User: The target is an acyltransferase from Gammaproteobacteria.

Target sequence: MSNVTIYSETSITVGDNTLLGAGVKIWDTDFHSLDAKIRMTPGDRGVSAAISIGKNCFIGAGSMILKGVSIGDNAVIGAGSVVAKDVPDNEVWAGNPCRFIKKICP

Starting minibinder: HHPFRNRLRVQVYDPDSGRLLEAEMDDDGVSRRRFRKAPPGAKRLVVRATIDSDSASPGFHVRPRREGDTLSVHVRFGDREEDVVLPPDAPPQ

The predicted pose of the binder on its target:
Amino acid sequence: MSNVTIYSETSITVGDNTLLGAGVKIWDTDFHSLDAKIRMTPGDRGVSAAISIGKNCFIGAGSMILKGVSIGDNAVIGAGSVVAKDVPDNEVWAGNPCRFIKKICP
Amino acid sequence: HHPFRNRLRVQVYDPDSGRLLEAEMDDDGVSRRRFRKAPPGAKRLVVRATIDSDSASPGFHVRPRREGDTLSVHVRFGDREEDVVLPPDAPPQ
């Protein structure tokens, strides 16, 4: 039972056979400006950048995938991670901030 | 073979006024429900999507779009692909 939520202002793509753990969030937008003065205006909006997640990935439960991130094929993201950088094919990353753990041999 | 496998639910929001419509896509087909008209002057959309699956899911793509005065969401879920078009705004008084 995956309660995966996605918020998209630009584009989110996820490849075939990727397992998204329970509570994973994929957000291609900041929602709001980082500038506090702008946040108080009707024109407030955050930066948005497309997210792509490859095929055959395993995204651990409770992880967040942030704007502009590309995750390659066969990648593994440890549970509870915050992914703010690109993750290459065939690698395991984890943590907050998310960092490289090991390479997966094909 | 299984009665319930994979479902993508898509909800389209205007950031200021809230939910405009919802669509569901699964192995059996596509359904959609509209909640309200697009508000006057709506200029962007946020798409909230929810995925229910037993294991790995089909691939999907979600992209909100604006084409002229038409607001829509392009959605692909596995082999199914839909453009969910929002109703036009009411004219200003």

All structures and binding effects discussed here are computed, not measured.

The first variant puts tyrosine in place of binder Arg48, a strand residue that lies against target Tyr7 and hydrogen-bonds to it. What happens?

Expert: It ranks about the same as the starting design, which remains the reference. Tyr48 rests against target Thr5 and Tyr7 without the hydrogen bond, so the added contact may offset the loss. Binder His61 also switches its hydrogen bond from target Thr13 to Ser11.

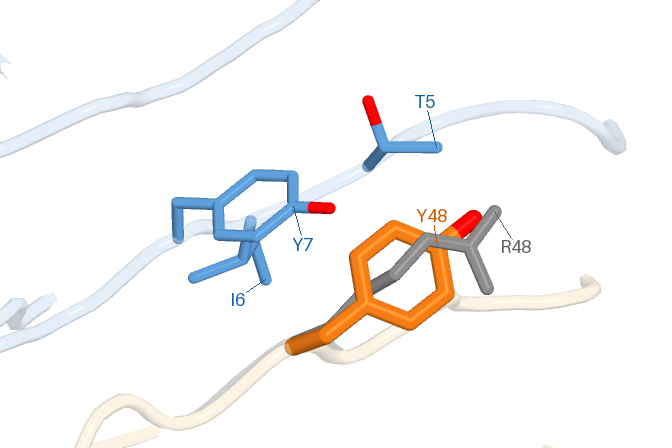
Tyrosine in place of Arg48 near target Thr5, Ile6 and Tyr7, with the old side chain gray, the new one orange and the target blue. Only one of the repeated predictions is pictured each time, with dashes for its possible hydrogen bonds; the discussion ignores those that don't recur across predictions.

User: What about asparagine in place of binder Phe60 and arginine in place of Pro64? Phe60 touches target Ile6, Val14 and Leu20 and pairs backbones with Val14. Pro64, on the same strand, meets target Ser8, Glu9 and Thr10.

Expert: The pair is expected to reduce affinity sharply, and no reliable bound arrangement emerges. Polar asparagine probably suits that hydrophobic patch poorly, but either mutation could be responsible.

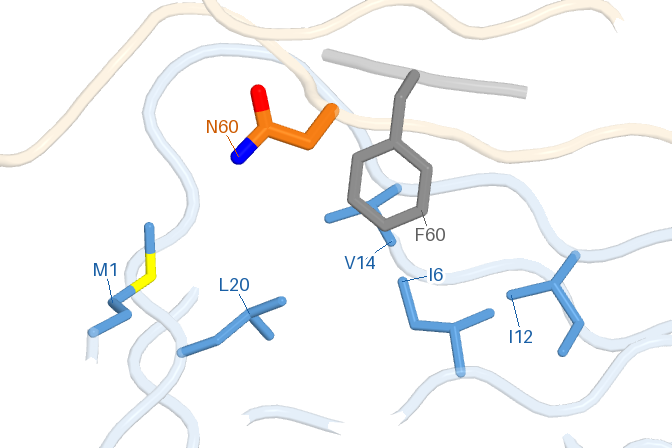
Asparagine in place of Phe60, with target Ile6, Ile12, Val14 and Leu20.

User: And methionine in place of Phe60, on that same patch?

Expert: Predicted affinity hardly changes, so the reference stays. Met60 keeps the backbone pairing and touches target Ile6 and Val14, though not Leu20. A flexible nonpolar chain apparently serves as well as the ring.

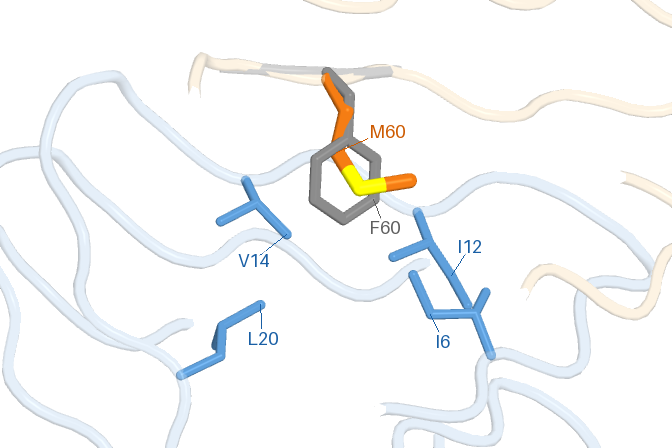
Methionine in place of Phe60, with target Ile6, Ile12, Val14 and Leu20.

User: Binder Arg5 sits in a loop with no lasting target contact. What does histidine in its place do?

Expert: The variant ranks level with the reference and is not kept. His5 makes no lasting contact either, which likely explains the indifference.

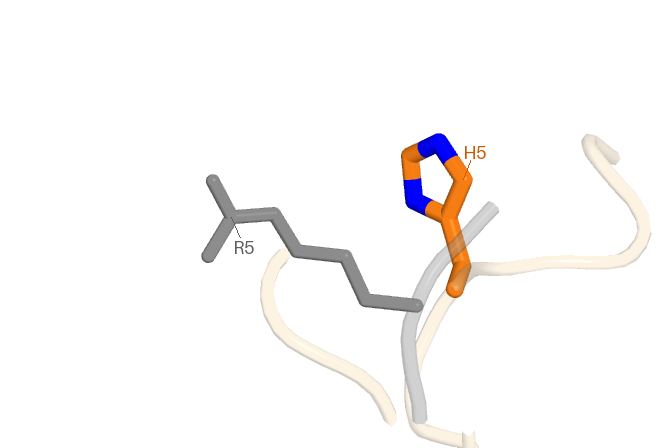
Histidine in place of Arg5, with no target residue near enough to draw.

User: Suppose arginine goes in place of Phe60, on the hydrophobic patch, and histidine in place of Pro64, beside target Ser8 to Thr10?

Expert: That ranks far worse, with no dependable placement on the target. Burying a charge among nonpolar side chains is a plausible cost, though the loss of proline may also matter.

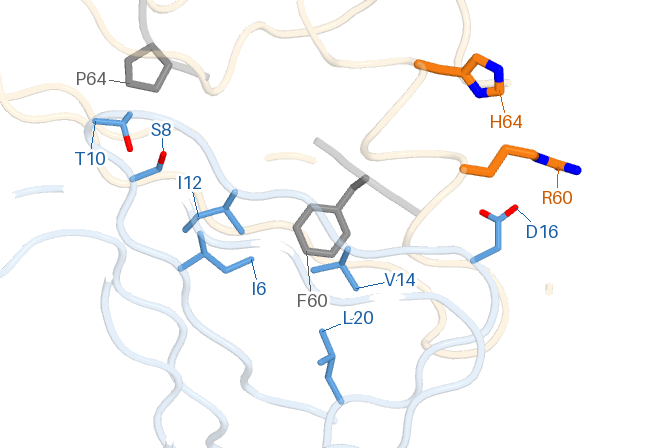
Arginine in place of Phe60 and histidine in place of Pro64, laid onto the earlier design's pose near target Ile6, Ser8, Thr10 and Val14.

User: How about leucine in place of both binder Arg19, a strand residue without lasting target contact, and Phe60, which covers target Ile6, Val14 and Leu20?

Expert: This variant is expected to enhance affinity and becomes the reference. Leu19 makes no lasting contact, while Leu60 keeps only its packing and backbone bond with target Val14. Binder Val62 now touches target Ser8, and His61 bonds to Ser11 instead of Thr13. The smaller leucine may let the strand settle more closely, but the two mutations cannot be separated.

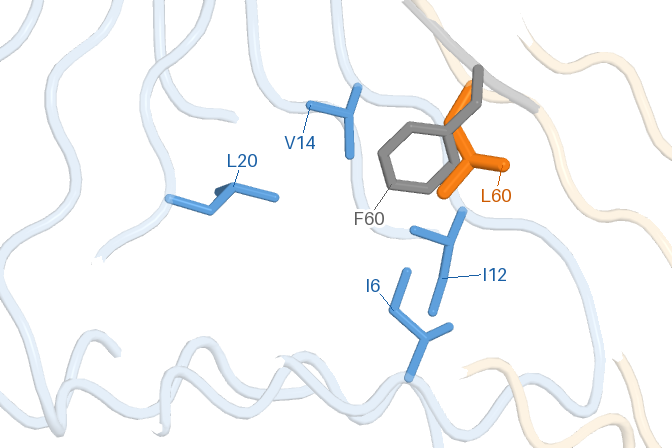
Leucine in place of Phe60, with target Ile6, Ile12, Val14 and Leu20.

User: Next is isoleucine in place of binder Val46, whose strand grazes target Tyr7 to Glu9, with asparagine in place of Ala56, a loop residue touching target Asn17.

Expert: The ranking is essentially unchanged, and neither is kept. Ile46 leans on target Glu9, while Asn56 hydrogen-bonds to Asn17 and also touches Thr18 and Leu19. The new bonds may merely replace bonds to water.

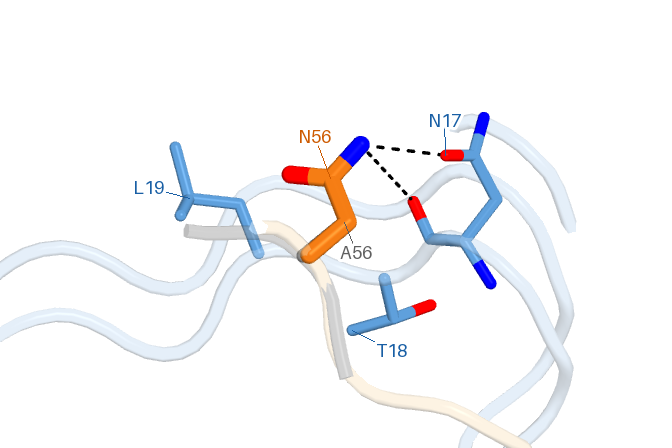
Asparagine in place of Ala56, with target Asn17, Thr18 and Leu19.

User: Binder His61 hydrogen-bonds to target Ser11 from its strand. What about proline in its place?

Expert: A large drop in affinity is predicted, with no trustworthy bound structure. Proline lacks a backbone NH and probably distorts the strand between Leu60 and Val62, which both pair with the target.

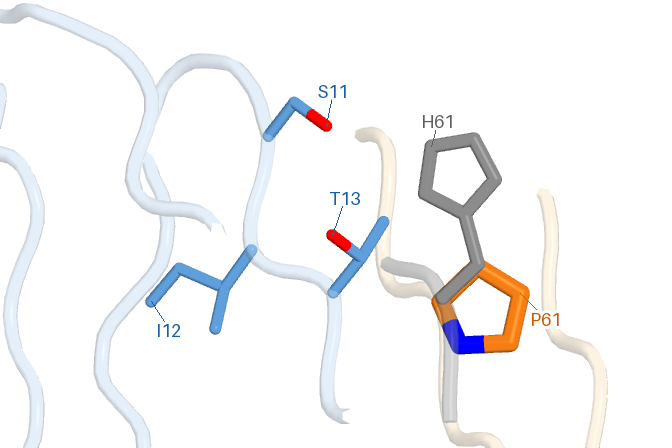
Proline in place of His61, with target Ser11, Ile12 and Thr13.

User: And aspartate in place of Pro64, which nestles against target Ser8, Glu9 and Thr10?

Expert: It ranks far worse. Asp64 forms a backbone hydrogen bond with target Thr10 but loses the ring's packing. Its negative charge near target Glu9 may add a penalty.

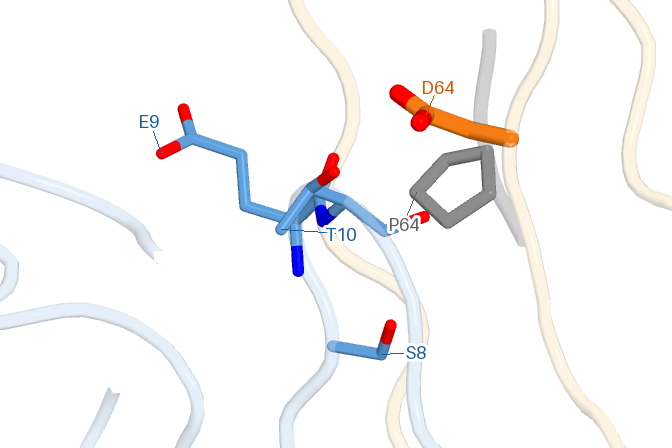
Aspartate in place of Pro64, with target Ser8, Glu9 and Thr10.

User: Consider glutamate in place of binder Arg44 and threonine in place of Ser57, both in loops. Arg44 forms a salt bridge with target Glu9 but lies against the like-charged Arg45. Ser57 pairs backbones with target Asn17 and Thr18.

Expert: Together they are expected to reduce affinity. Glu44 trades the Glu9 bridge for one with target Arg45, Thr57 keeps the pairing and reaches Leu20, and binder Val62 leaves target Ser8. The original bridge may be the more useful, though neither mutation is tested alone.

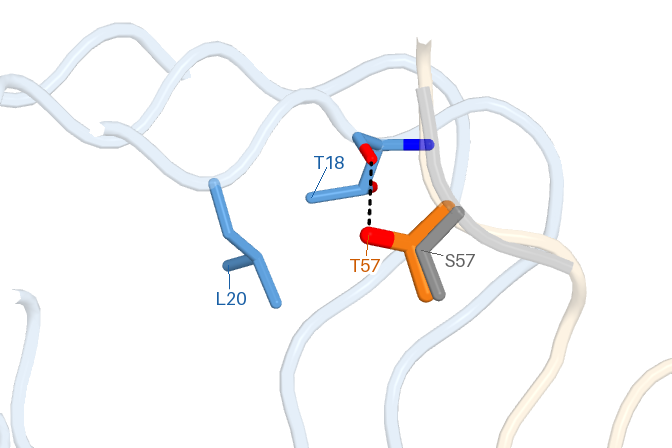
Threonine in place of Ser57, with target Thr18 and Leu20.

User: What of serine in place of binder Asp16, a loop residue that just brushes target Pro42?

Expert: No real change in affinity is expected, so Asp16 stays. Ser16 has no lasting contact, and there was probably little to lose.

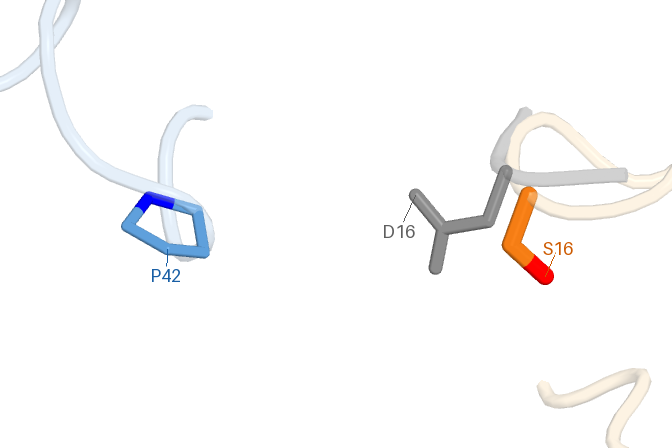
Serine in place of Asp16, with target Pro42.

User: Now take lysine in place of Arg48, the partner of target Tyr7, and leucine in place of Pro64, which meets target Ser8 to Thr10.

Expert: The combination ranks worse. Lys48 touches target Thr5 and Tyr7 without a hydrogen bond. Leu64 touches Ser8 and Glu9 and bonds to the Thr10 backbone, while binder Val62 loses Ser8. Since tyrosine at 48 gives up the same bond harmlessly, losing the rigid proline is the likelier cause.

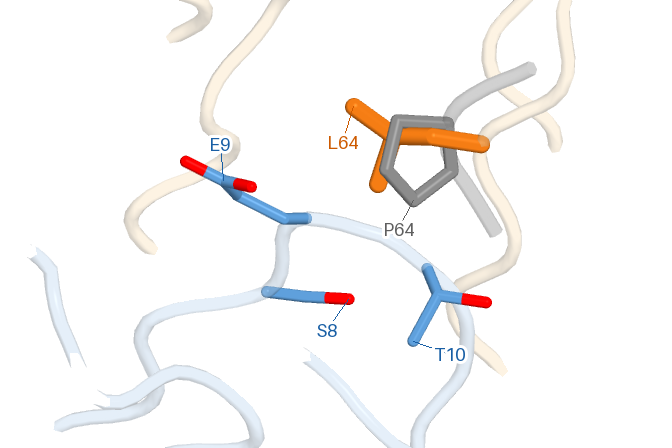
Leucine in place of Pro64, with target Ser8, Glu9 and Thr10.

User: Binder Asp52 ends a strand and only skims target Ser2 and Asn3. What does glutamine in its place do?

Expert: It is expected to enhance affinity, and this variant becomes the reference. Gln52 lies against target Met1, and binder Ser53 gains a backbone hydrogen bond with Ser2. The longer, neutral side chain seems to help extend the pairing toward the start of the target chain.

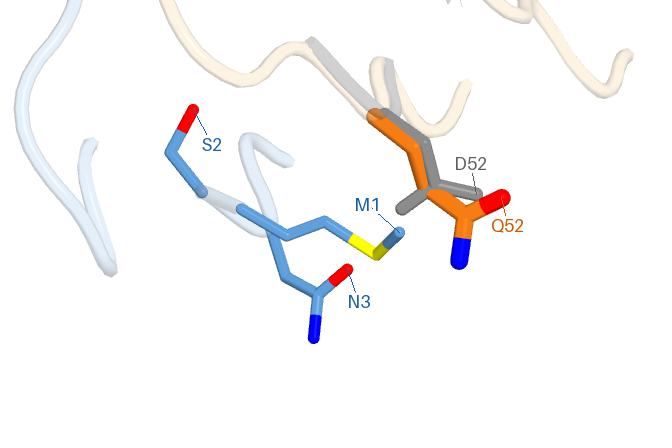
Glutamine in place of Asp52, with target Met1, Ser2 and Asn3.

User: How about valine in place of binder Thr50, in light contact with target Asn3 and Val4, plus proline in place of Leu60, which touches and pairs with target Val14?

Expert: This one ranks worse. Val50 remains marginal and Pro60 keeps the Val14 contacts, but binder Ala49 and Ile51 stop packing against target Ile6, and Ser57 loses its bond to Asn17. New links from binder Val62 to target Ser8 and binder Arg76 to target Asp16 do not compensate. Proline may shift the strand, though valine's share is unknown.

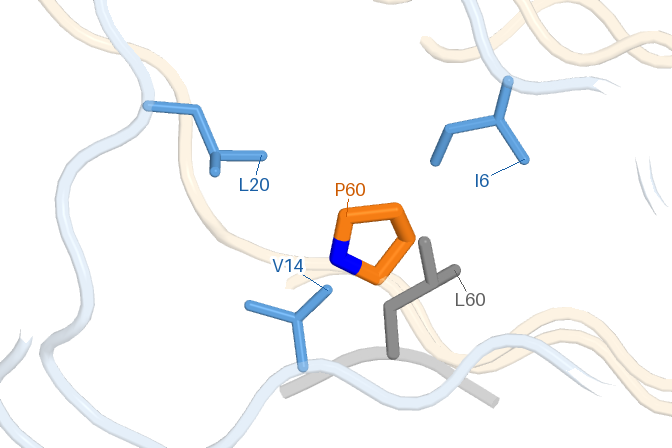
Proline in place of Leu60, with target Ile6, Val14 and Leu20.

User: And leucine in place of Ala56, the loop residue touching target Asn17?

Expert: Predicted affinity falls. Leu56 adds contact with target Leu19, but binder Val46 loses target Glu9 and Ile51 loses Ile6. This bulky nonpolar group may nudge the binder out of position, whereas asparagine, which can hydrogen-bond here, appears tolerated.

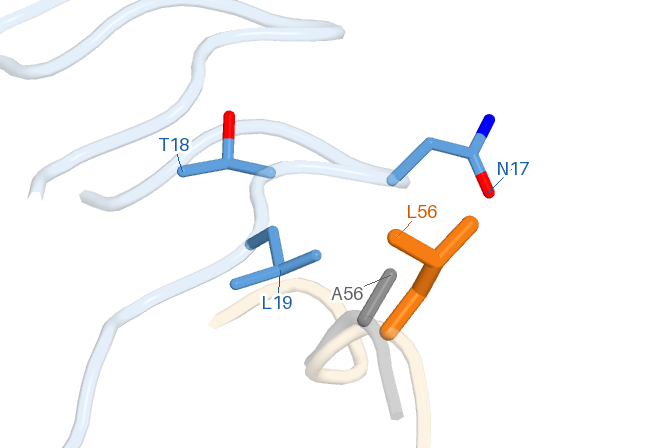
Leucine in place of Ala56, with target Asn17, Thr18 and Leu19.

User: What about isoleucine in place of Ser57, whose backbone pairs with target Asn17 and Thr18?

Expert: It ranks better and becomes the reference. Ile57 preserves both pairings and adds contact with target Val14. It probably covers more of the hydrophobic patch than serine or threonine can.

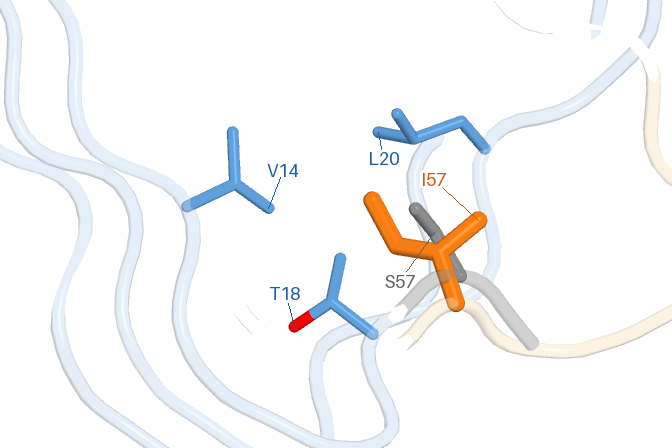
Isoleucine in place of Ser57, with target Val14, Thr18 and Leu20.

User: Then lysine in place of Leu60, against target Val14?

Expert: That is expected to reduce affinity greatly, and no convincing complex emerges. As a lone mutation, it supports the inference that this nonpolar patch rejects a charged side chain.

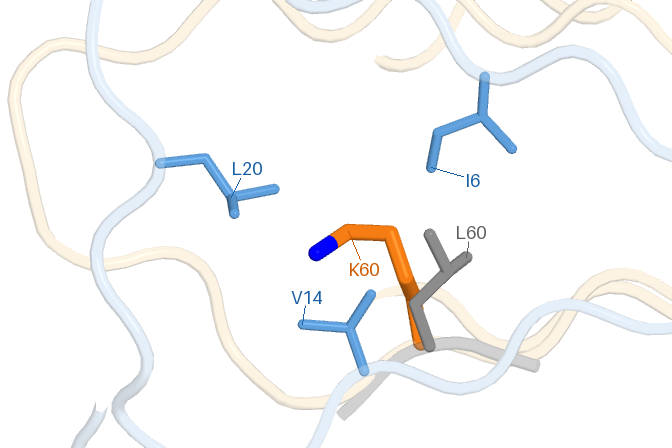
Lysine in place of Leu60, with target Ile6, Val14 and Leu20.

User: Binder Val62 pairs its strand backbone with target Ile12. What happens with isoleucine in its place?

Expert: The variant ranks alongside the reference, so valine stays. Ile62 keeps the pairing and reaches target Ile6, while binder Gln52 loses a hydrogen bond that it makes to target Asn3 in the reference. Both branched side chains seem to suit the strand.

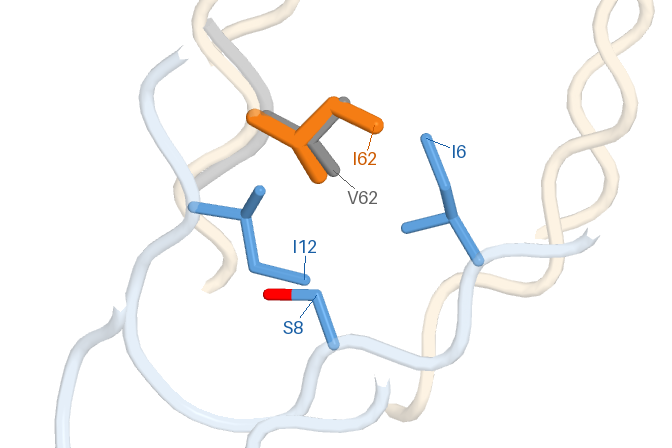
Isoleucine in place of Val62, with target Ile6, Ser8 and Ile12.

User: And leucine in place of binder Gly59, a loop residue whose backbone hydrogen-bonds to target Asp16?

Expert: Expected affinity is about the same, and the mutation is not kept. Leu59 retains the bond and rests against Asp16, while binder His61 loses its bond to target Ser11. Gain and loss may cancel.

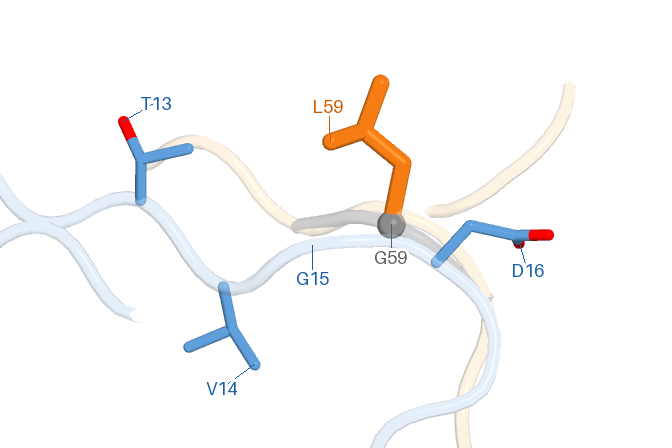
Leucine in place of Gly59, with target Thr13, Val14, Gly15 and Asp16.

User: Which design is best overall, and what does this target want?

Expert: The best carries Leu19, Gln52, Ile57 and Leu60. It ranks far better than the start, and its interface is predicted with confidence.

Final sequence: HHPFRNRLRVQVYDPDSGLLLEAEMDDDGVSRRRFRKAPPGAKRLVVRATIQSDSAIPGLHVRPRREGDTLSVHVRFGDREEDVVLPPDAPPQ

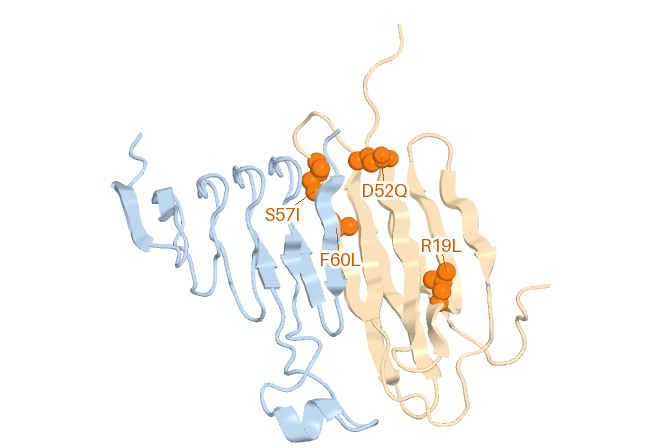
The whole final complex, with the target pale blue, the binder pale orange and the side chains that differ from the start as orange spheres.

The predictions favor backbone pairing along two binder stretches. Val47, Ala49 and Ile51 pair with target Ser8, Ile6 and Val4, and Ser53 extends this to Ser2. Ile57, Leu60 and Val62 pair with target Asn17, Thr18, Val14 and Ile12.

Among binder side chains, they favor nonpolar ones at 57 and 60 against target Val14, glutamine at 52 near Asn3, and proline at 64 against Ser8 to Thr10. Position 62 takes valine or isoleucine, 48 takes arginine or tyrosine beside target Tyr7, and Arg44 looks worth keeping for its bridge to Glu9.

They disfavor charge at 60, aspartate at 64, leucine at 56, and proline at 61 and probably at 60. Extra contacts seem to help only when the existing pairing and packing survive.